The target was the [ribosomal protein bS18]-alanine N-acetyltransferase from Bacillota, an enzyme that acetylates the N-terminus of a small-subunit ribosomal protein. Its site combined strand, helix and loop residues, with aromatic side chains lying among acidic and other polar ones. The binder was a three-helix protein of 73 residues that met this surface with its first two helices.

Target sequence: MQMEDIPFICEIEQEAFTTPWTKGAFENELTNNQFAHYMIMDSGGEVAGYGGMWLIMEEAHVTNIAVRDSFRGRKLGERLMRELMKTAAFLGAIRMTLEVRASNYVAQNLYEKVGFRSVGVRRGYYTDNREDAVIMWADLPKRRKDSLGD

Starting binder sequence: PGEIFIRSFLRYLDEQPTYDEAKLRAMGENFWSFLEAHLRRVGASDEDLREIRAEFMRMLDRVIERVLRRASQ

This is the structural model for those sequences.
Amino acid sequence: MQMEDIPFICEIEQEAFTTPWTKGAFENELTNNQFAHYMIMDSGGEVAGYGGMWLIMEEAHVTNIAVRDSFRGRKLGERLMRELMKTAAFLGAIRMTLEVRASNYVAQNLYEKVGFRSVGVRRGYYTDNREDAVIMWADLPKRRKDSLGD
Amino acid sequence: PGEIFIRSFLRYLDEQPTYDEAKLRAMGENFWSFLEAHLRRVGASDEDLREIRAEFMRMLDRVIERVLRRASQ
């Protein structure tokens, strides 16, 4: 993700959150958060979605996965999640975690498909509607050594 | 809320090379600023953030003390 992507990311952010980050917040995250890693998904020359994580030690913490509404139904969320997991593993993470609304069965099913499992629930976690969060973890494969690990 | 991020950061801080207290404190404050922005985005209230920050700062104090004690050996 580059600085010139931020305006498009802000559009997607406004679709996904009731209290979306501003351009300034994204610029600060990309410039000054040493743990932050963000990527975009391009489809047909348009920014179709983005994903972000904080990589701390050997653990990756997903901060967001968002697909633009007009691109839903094309399995772009799964592709984006798999690319985020590959990037995390390449950067040395051995596990990844995320939090998801208990009512978001579509996302939970997607995360299970790519290797996450539920390990707990945080009651009343989301203060807008006091919905519970499901805490999920996935183990990441170790990066294969070049030329030898085929 | 945010516990997993906090525990990972505090482990990271605890494993850093020896720094002076002011630098360790600045790293903690910087981390908090980013965590706060994330928690607000996902719906944390001001009251929730005050409570989470207070707990984080207590844990940060303990980690900083441990790191500094190790450096003095």

All structures and outcomes below were computed, and none was tested experimentally. Substitutions always refer to the binder. Each mutant was built from and compared with the parent, the best design up to that point.

## Mutant 1

I4L with L35E was predicted to impair binding. In helix 1, I4 had rested against target H61 and W137, whereas leucine met target T97 instead. In helix 2, glutamate gave up most of the contact L35 had made with target W54. Both changes reduced packing against aromatic rings, a plausible cost. The starting design remained the parent.

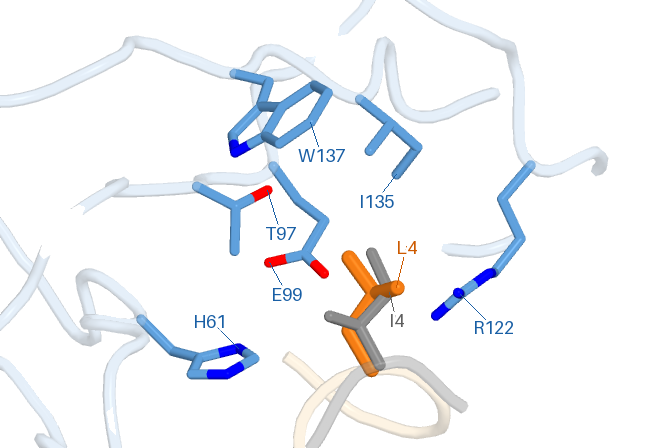
I4L near target H61, T97 and W137, with the old side chain in gray, the new one in orange and target residues in blue. Dashes in these pictures mark polar contacts in a single prediction; a bond that most other predictions lack is treated as absent in the text.

## Mutant 2

With F9S and R11K, predicted affinity fell sharply, and the binder could not be placed reliably. F9 had lain against target F35, while R11 had touched target M57 and formed a salt bridge with target E58. Serine is too small to replace a phenyl ring and lysine keeps the charge, so F9S was the likelier cause. Neither was retained.

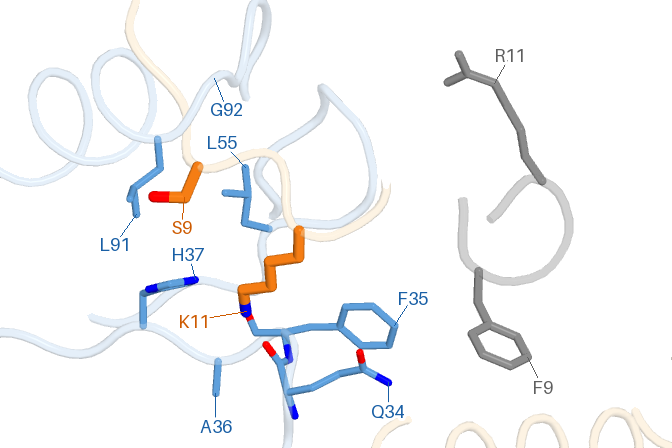
R11K and F9S laid onto the parent's pose, with target Q34, F35 and L55.

## Mutant 3

F5L with F34H was expected to give a stronger binder. L5 preserved the contacts with target W54 and H61. H34, in helix 2, still lay against target N28, N32, N33 and W54, and added hydrogen bonds to target E29 and the backbone of N32. A polar ring probably suited this polar patch, although the two substitutions were not separated. This mutant became the parent.

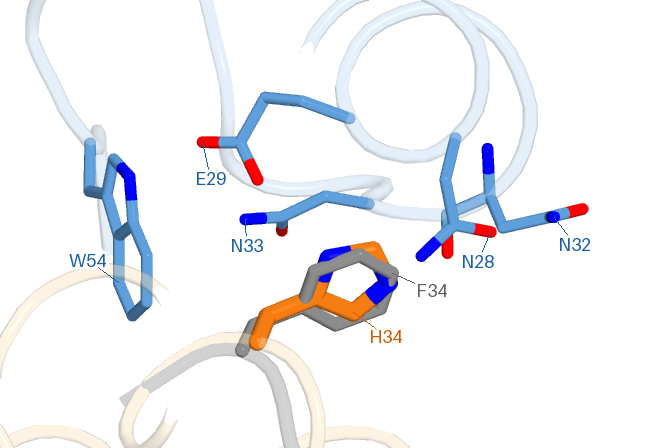
F34H among target N28, E29, N32, N33 and W54.

## Mutant 4

The combination L5F, H34L, L35Q and G43N was strongly disfavored by the calculation, and no dependable complex emerged. Leucine could not supply the hydrogen bonds of H34, and glutamine made a contact with target W54 polar. G43, whose backbone bonded to target T127, may have needed glycine's flexibility in its loop. F5 had been accommodated in the starting design and was a less likely cause. The parent was kept.

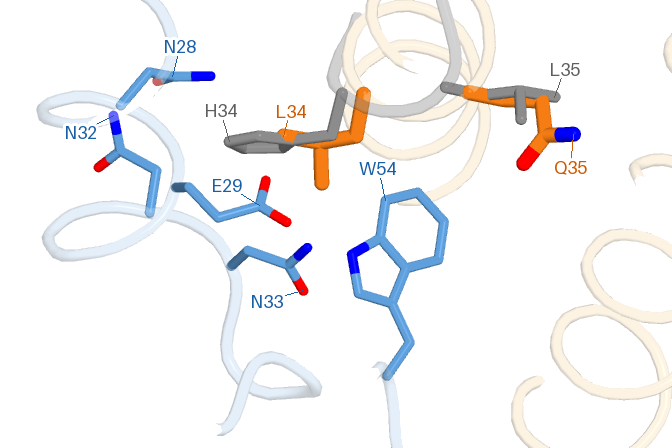
H34L and L35Q with target E29, N32 and W54.

## Mutant 5

Predicted affinity fell with E15D, F31M and R41Q. The shorter D15 hardly reached target M57, while M31 maintained contact with target F35 and W54. Q41 hydrogen-bonded to target E13 and N64 but lacked arginine's salt bridge to E13 and its backbone bond to target T19. Binder Y12 also lost its bond to target Q34. The missing charge pair may have contributed, and the mutant was dropped.

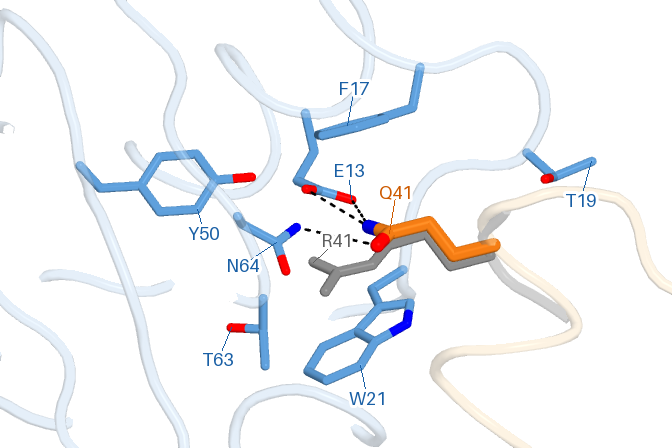
R41Q near target E13, T19, W21 and N64.

## Mutant 6

F9Y with L35V was computed to be unfavorable. Y9 still met target F35, and V35 still met target W54. Elsewhere, binder R41 gained a hydrogen bond to target Y50, and binder P1 left target Y125. These contacts offered no clear explanation, and the parent stood.

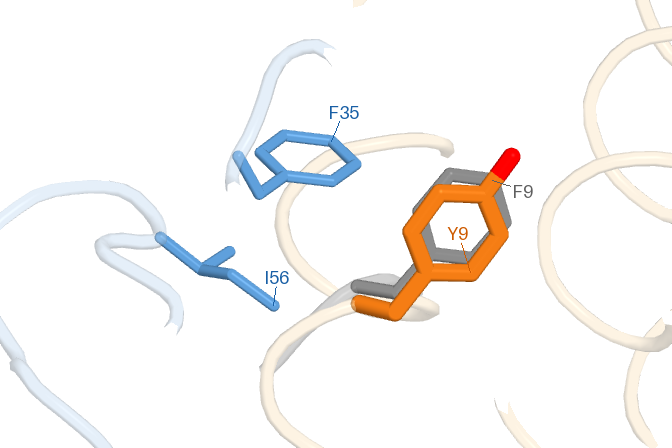
F9Y beside target F35 and I56.

## Mutant 7

S8F, F31A and D48S together were expected to give a much weaker binder. F8 lay against target I56 and E59 without serine's hydrogen bonds to E59 and H61. A31 lost target F35 and only grazed W54, and S48 in helix 3 gave up marginal contacts. A rigid ring at position 8 and lost bulk at 31 may have outweighed new bonds from binder H38 to target E29 and W54. None was carried forward.

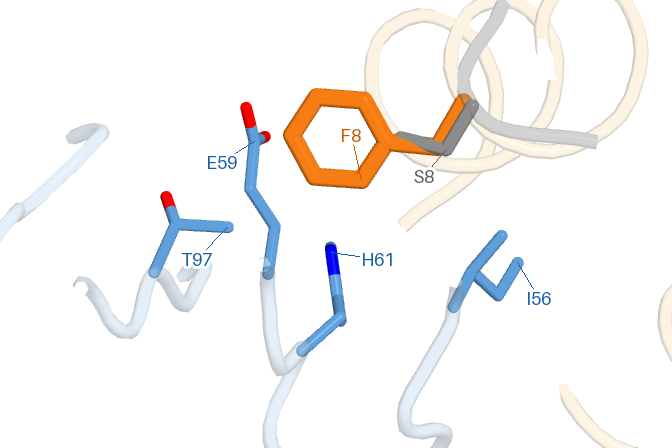
S8F with target I56, E59 and H61.

## Mutant 8

The calculation disfavored E3R, F9L, R41Q and D48L. In helix 1, E3 had formed a salt bridge with target R122, and R3 set two positive charges side by side. Q41 again replaced the salt bridge to target E13 with a hydrogen bond, and also left target F17, T19 and N64. L9 stayed on target F35, and L48 made no lasting contact. Poorer charge matching was a reasonable explanation. The parent was unchanged.

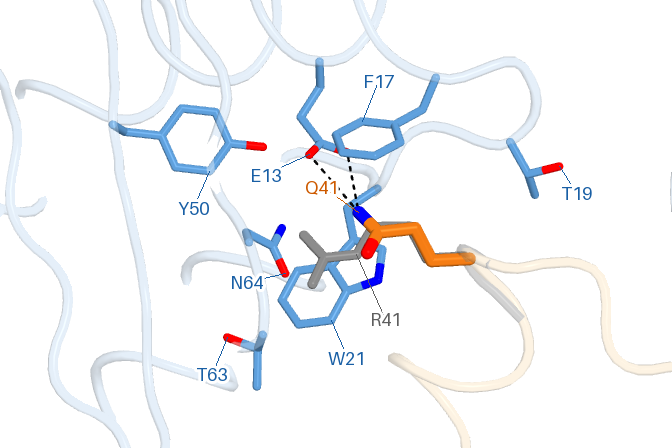
R41Q with target E13, F17, W21 and N64.

## Mutant 9

Predicted affinity rose with Y12W, E15K and V42Q. W12, in helix 1, gave up tyrosine's hydrogen bond to target Q34 but lay across Q34, F35, I56 and M57, a largely nonpolar patch that probably suited the broader ring. K15 kept contact with target M57, and Q42 only brushed target R101 and D128. Binder H38 bonded to target E29 and W54, but it had also done so in mutant 7. All three substitutions passed into the new parent.

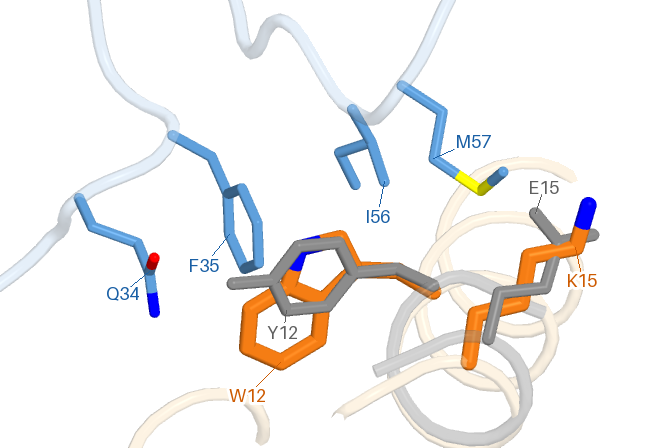
Y12W and E15K against target Q34, F35, I56 and M57.

## Mutant 10

E3L, R11Q and L35P were predicted to impair binding severely. L3 lost the salt bridge to target R122, and Q11 lost those to target E58 and E59 along with most contact with M57. Position 35 touched target W54 only lightly before and after, but proline may have distorted helix 2. The mutant was discarded.

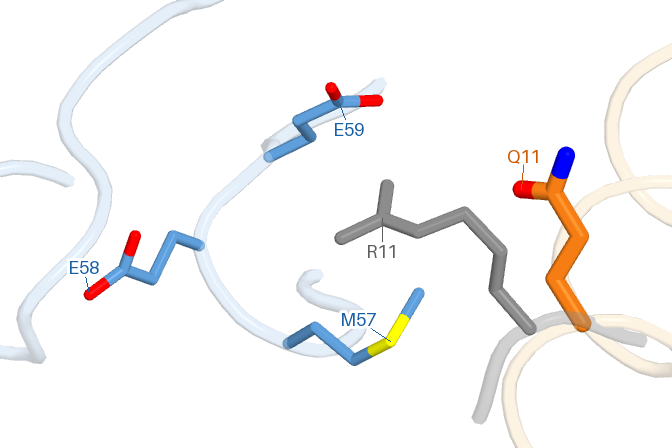
R11Q near target M57, E58 and E59.

## Mutant 11

The I4R and F9W mutant was expected to be a weaker binder. R4 left target H61 but gained a hydrogen bond to target T97, a salt bridge to E99 and contact with I135 and W137. W9 remained against target F35. The added contacts did not explain the outcome, although partly burying a charge can cost more than its new bonds return. The parent was retained.

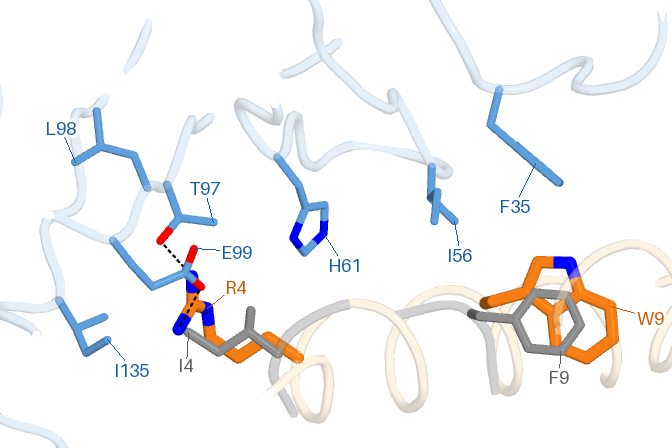
I4R and F9W with target F35, H61, T97, E99 and I135.

## Mutant 12

L5A, F9N, K15L and G43A were computed to be highly unfavorable, leaving the binding mode uncertain. The first two removed nonpolar bulk that had covered target W54, H61 and F35, probably undermining helix 1 as a contact surface. The others altered the residue beside target M57 and the loop glycine bonded to target T127. All four were dropped.

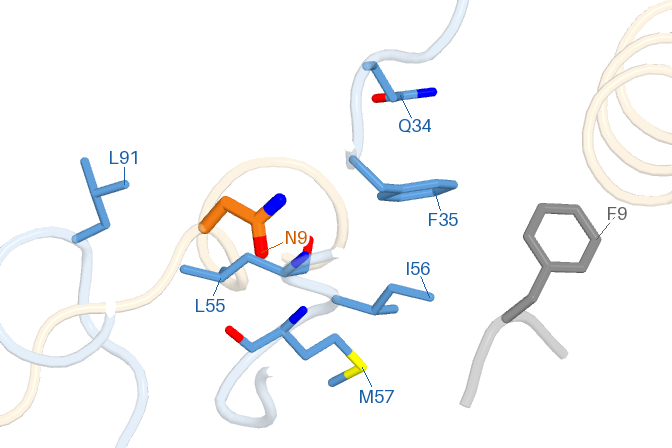
F9N laid onto the parent's pose, near target Q34, F35 and I56.

## Mutant 13

P1M, S8M, Y19D and F31Q were favored by the calculation. M1 settled against target Y125, which proline had only skimmed. M8 traded serine's hydrogen bonds for packing along target I56, E59, A60 and H61, perhaps fitting where the stiffer phenylalanine had not. Q31 kept target W54, reached F35 and hydrogen-bonded to N33, suiting a border between aromatic and polar surface. Position 19 stayed clear of the target. The four were adopted together as the next parent, with their separate effects unresolved.

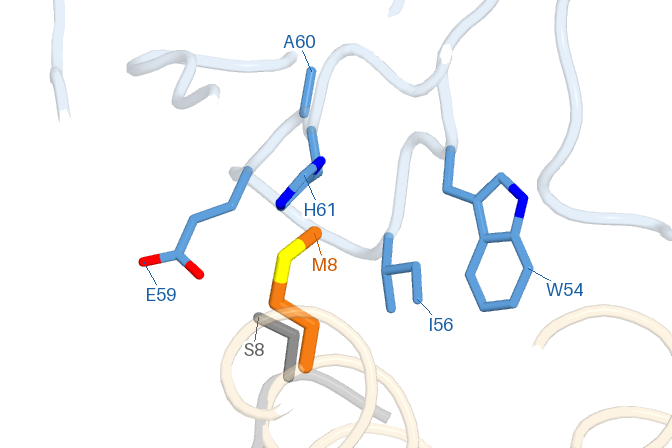
S8M along target I56, E59, A60 and H61.

## Mutant 14

I4V with R11V lowered predicted affinity. The valines maintained contact with target H61 and M57, respectively, but V11 could not form the salt bridge to target E58, a likely cost. Binder M1 also moved from target Y125 to T63 and E99. The parent stayed in place.

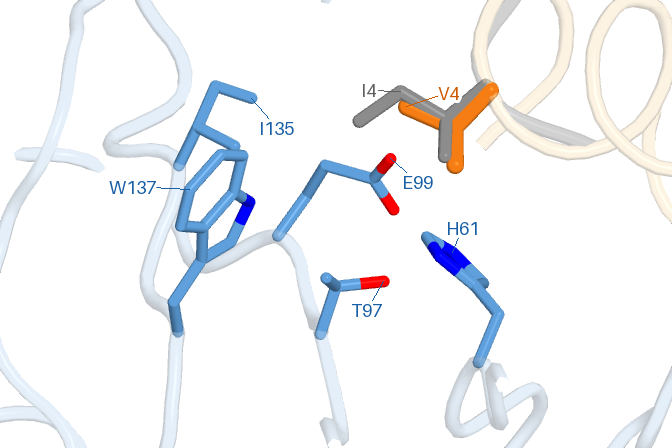
I4V near target H61, T97 and W137.

## Mutant 15

For F9R, K15L and Q31T, the predicted loss of affinity was large, and no trustworthy placement was found. Arginine put a charge where F9 had met target F35, and leucine removed the charge beside target M57. Threonine was probably too short to span target N33, F35 and W54 as Q31 had. None was kept.

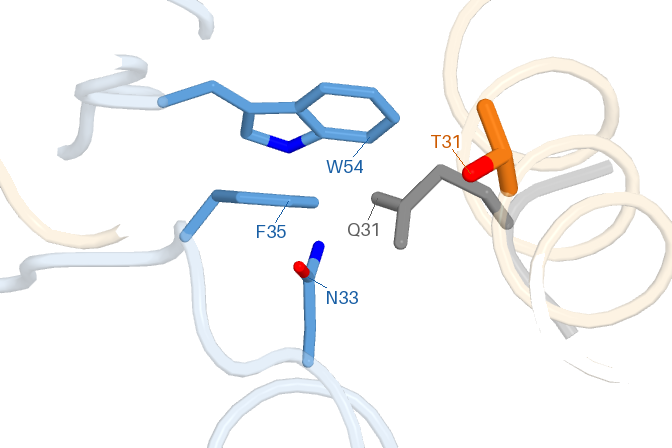
Q31T laid onto the parent's pose, with target N33, F35 and W54.

## Mutant 16

R11K, L35A, A37Y and A44N were strongly disfavored by the calculation. Despite its charge, K11 lost the salt bridge to target E58 and most contact with M57, suggesting that arginine's reach mattered. Y37 kept the backbone bond to target W21 and added contact with target A25. A35 and N44 remained peripheral, so the contacts explained the size of the effect only in part. The parent was unchanged.

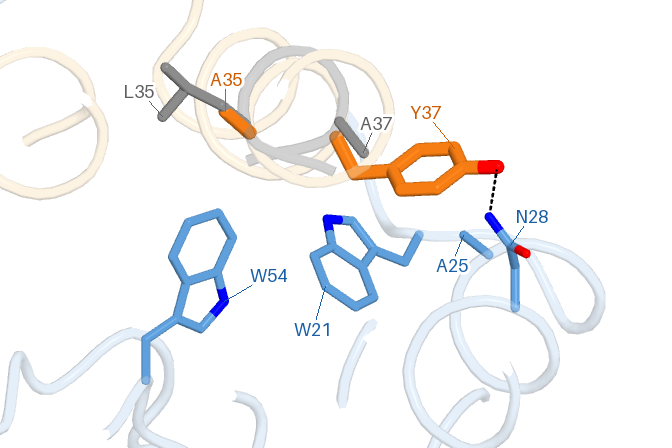
A37Y and L35A with target W21, A25 and W54.

## Mutant 17

K15F, N30E, L35M and R40H were predicted to impair binding. F15 still touched target M57, M35 lay more fully against target W54, and H40 preserved the backbone bond to target T19. The one evident loss, and a possible cause, was the hydrogen bond from binder N30 to the backbone of target N32. The mutant was set aside.

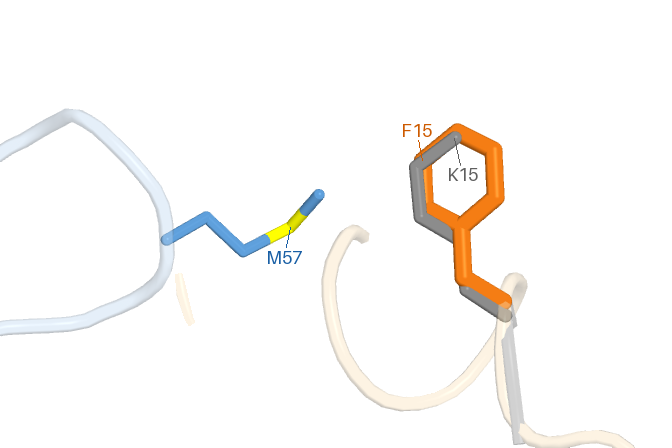
K15F beside target M57.

## Mutant 18

A weaker binder was expected from I4L, A37D, R41M and Q42L. L4 stayed on target H61, D37 added contact with target A25, and L42 made only glancing contacts. M41 kept target T19, W21 and N64 but lost F17 and the salt bridge to E13, again suggesting a role for the charge of R41. The parent was retained.

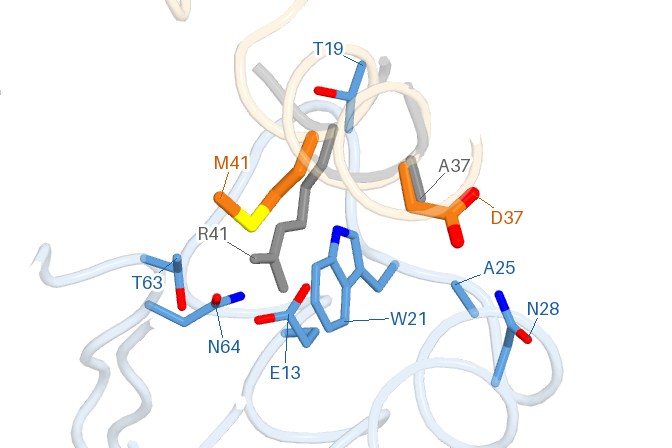
R41M and A37D with target E13, T19, W21, A25 and N64.

## Final design and interface preferences

Mutant 13 was the best design overall. It had a confidently modelled interface and was expected to be a far stronger binder than the starting design. It carried P1M, F5L, S8M, Y12W, E15K, Y19D, F31Q, F34H and V42Q.

Final binder sequence: MGEILIRMFLRWLDKQPTDDEAKLRAMGENQWSHLEAHLRRQGASDEDLREIRAEFMRMLDRVIERVLRRASQ

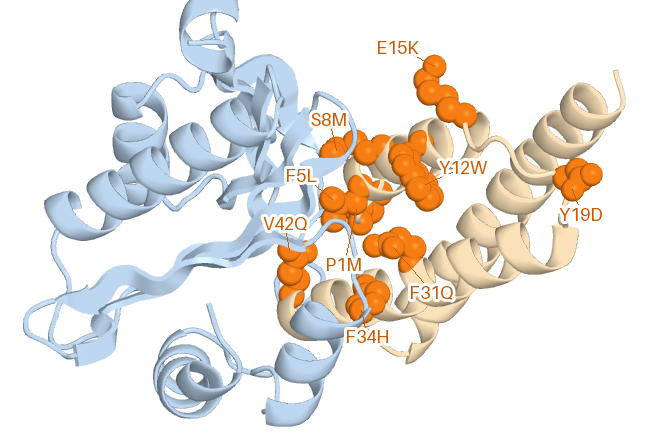
The final complex, with the target in pale blue, the binder in pale orange and side chains that differ from the start as orange spheres.

Because substitutions were always made in groups, the preferences at single positions were inferences. Along helix 1, the predictions favored a nonpolar face: isoleucine at 4 and leucine at 5 against target H61, flexible methionine at 8 along target I56 to H61, phenylalanine at 9 on target F35, and tryptophan at 12 over target F35, I56 and M57. In helix 2, they favored side chains that could both pack and hydrogen-bond around target W54, with Q31 bonding to target N33 and H34 and H38 to target E29. Binder E3, R11 and R41 supplied complementary charges for target R122, E58 and E13, respectively, and binder N30 and G43 bonded to target N32 and T127.

The predictions argued against removing or reversing those charges, exchanging R11 for lysine, and placing small or polar residues at 9 or short ones at 31. Every mutant that altered I4, F9, L35 or G43 was disfavored, even when the change was conservative, and extra contacts alone did not ensure a higher predicted affinity.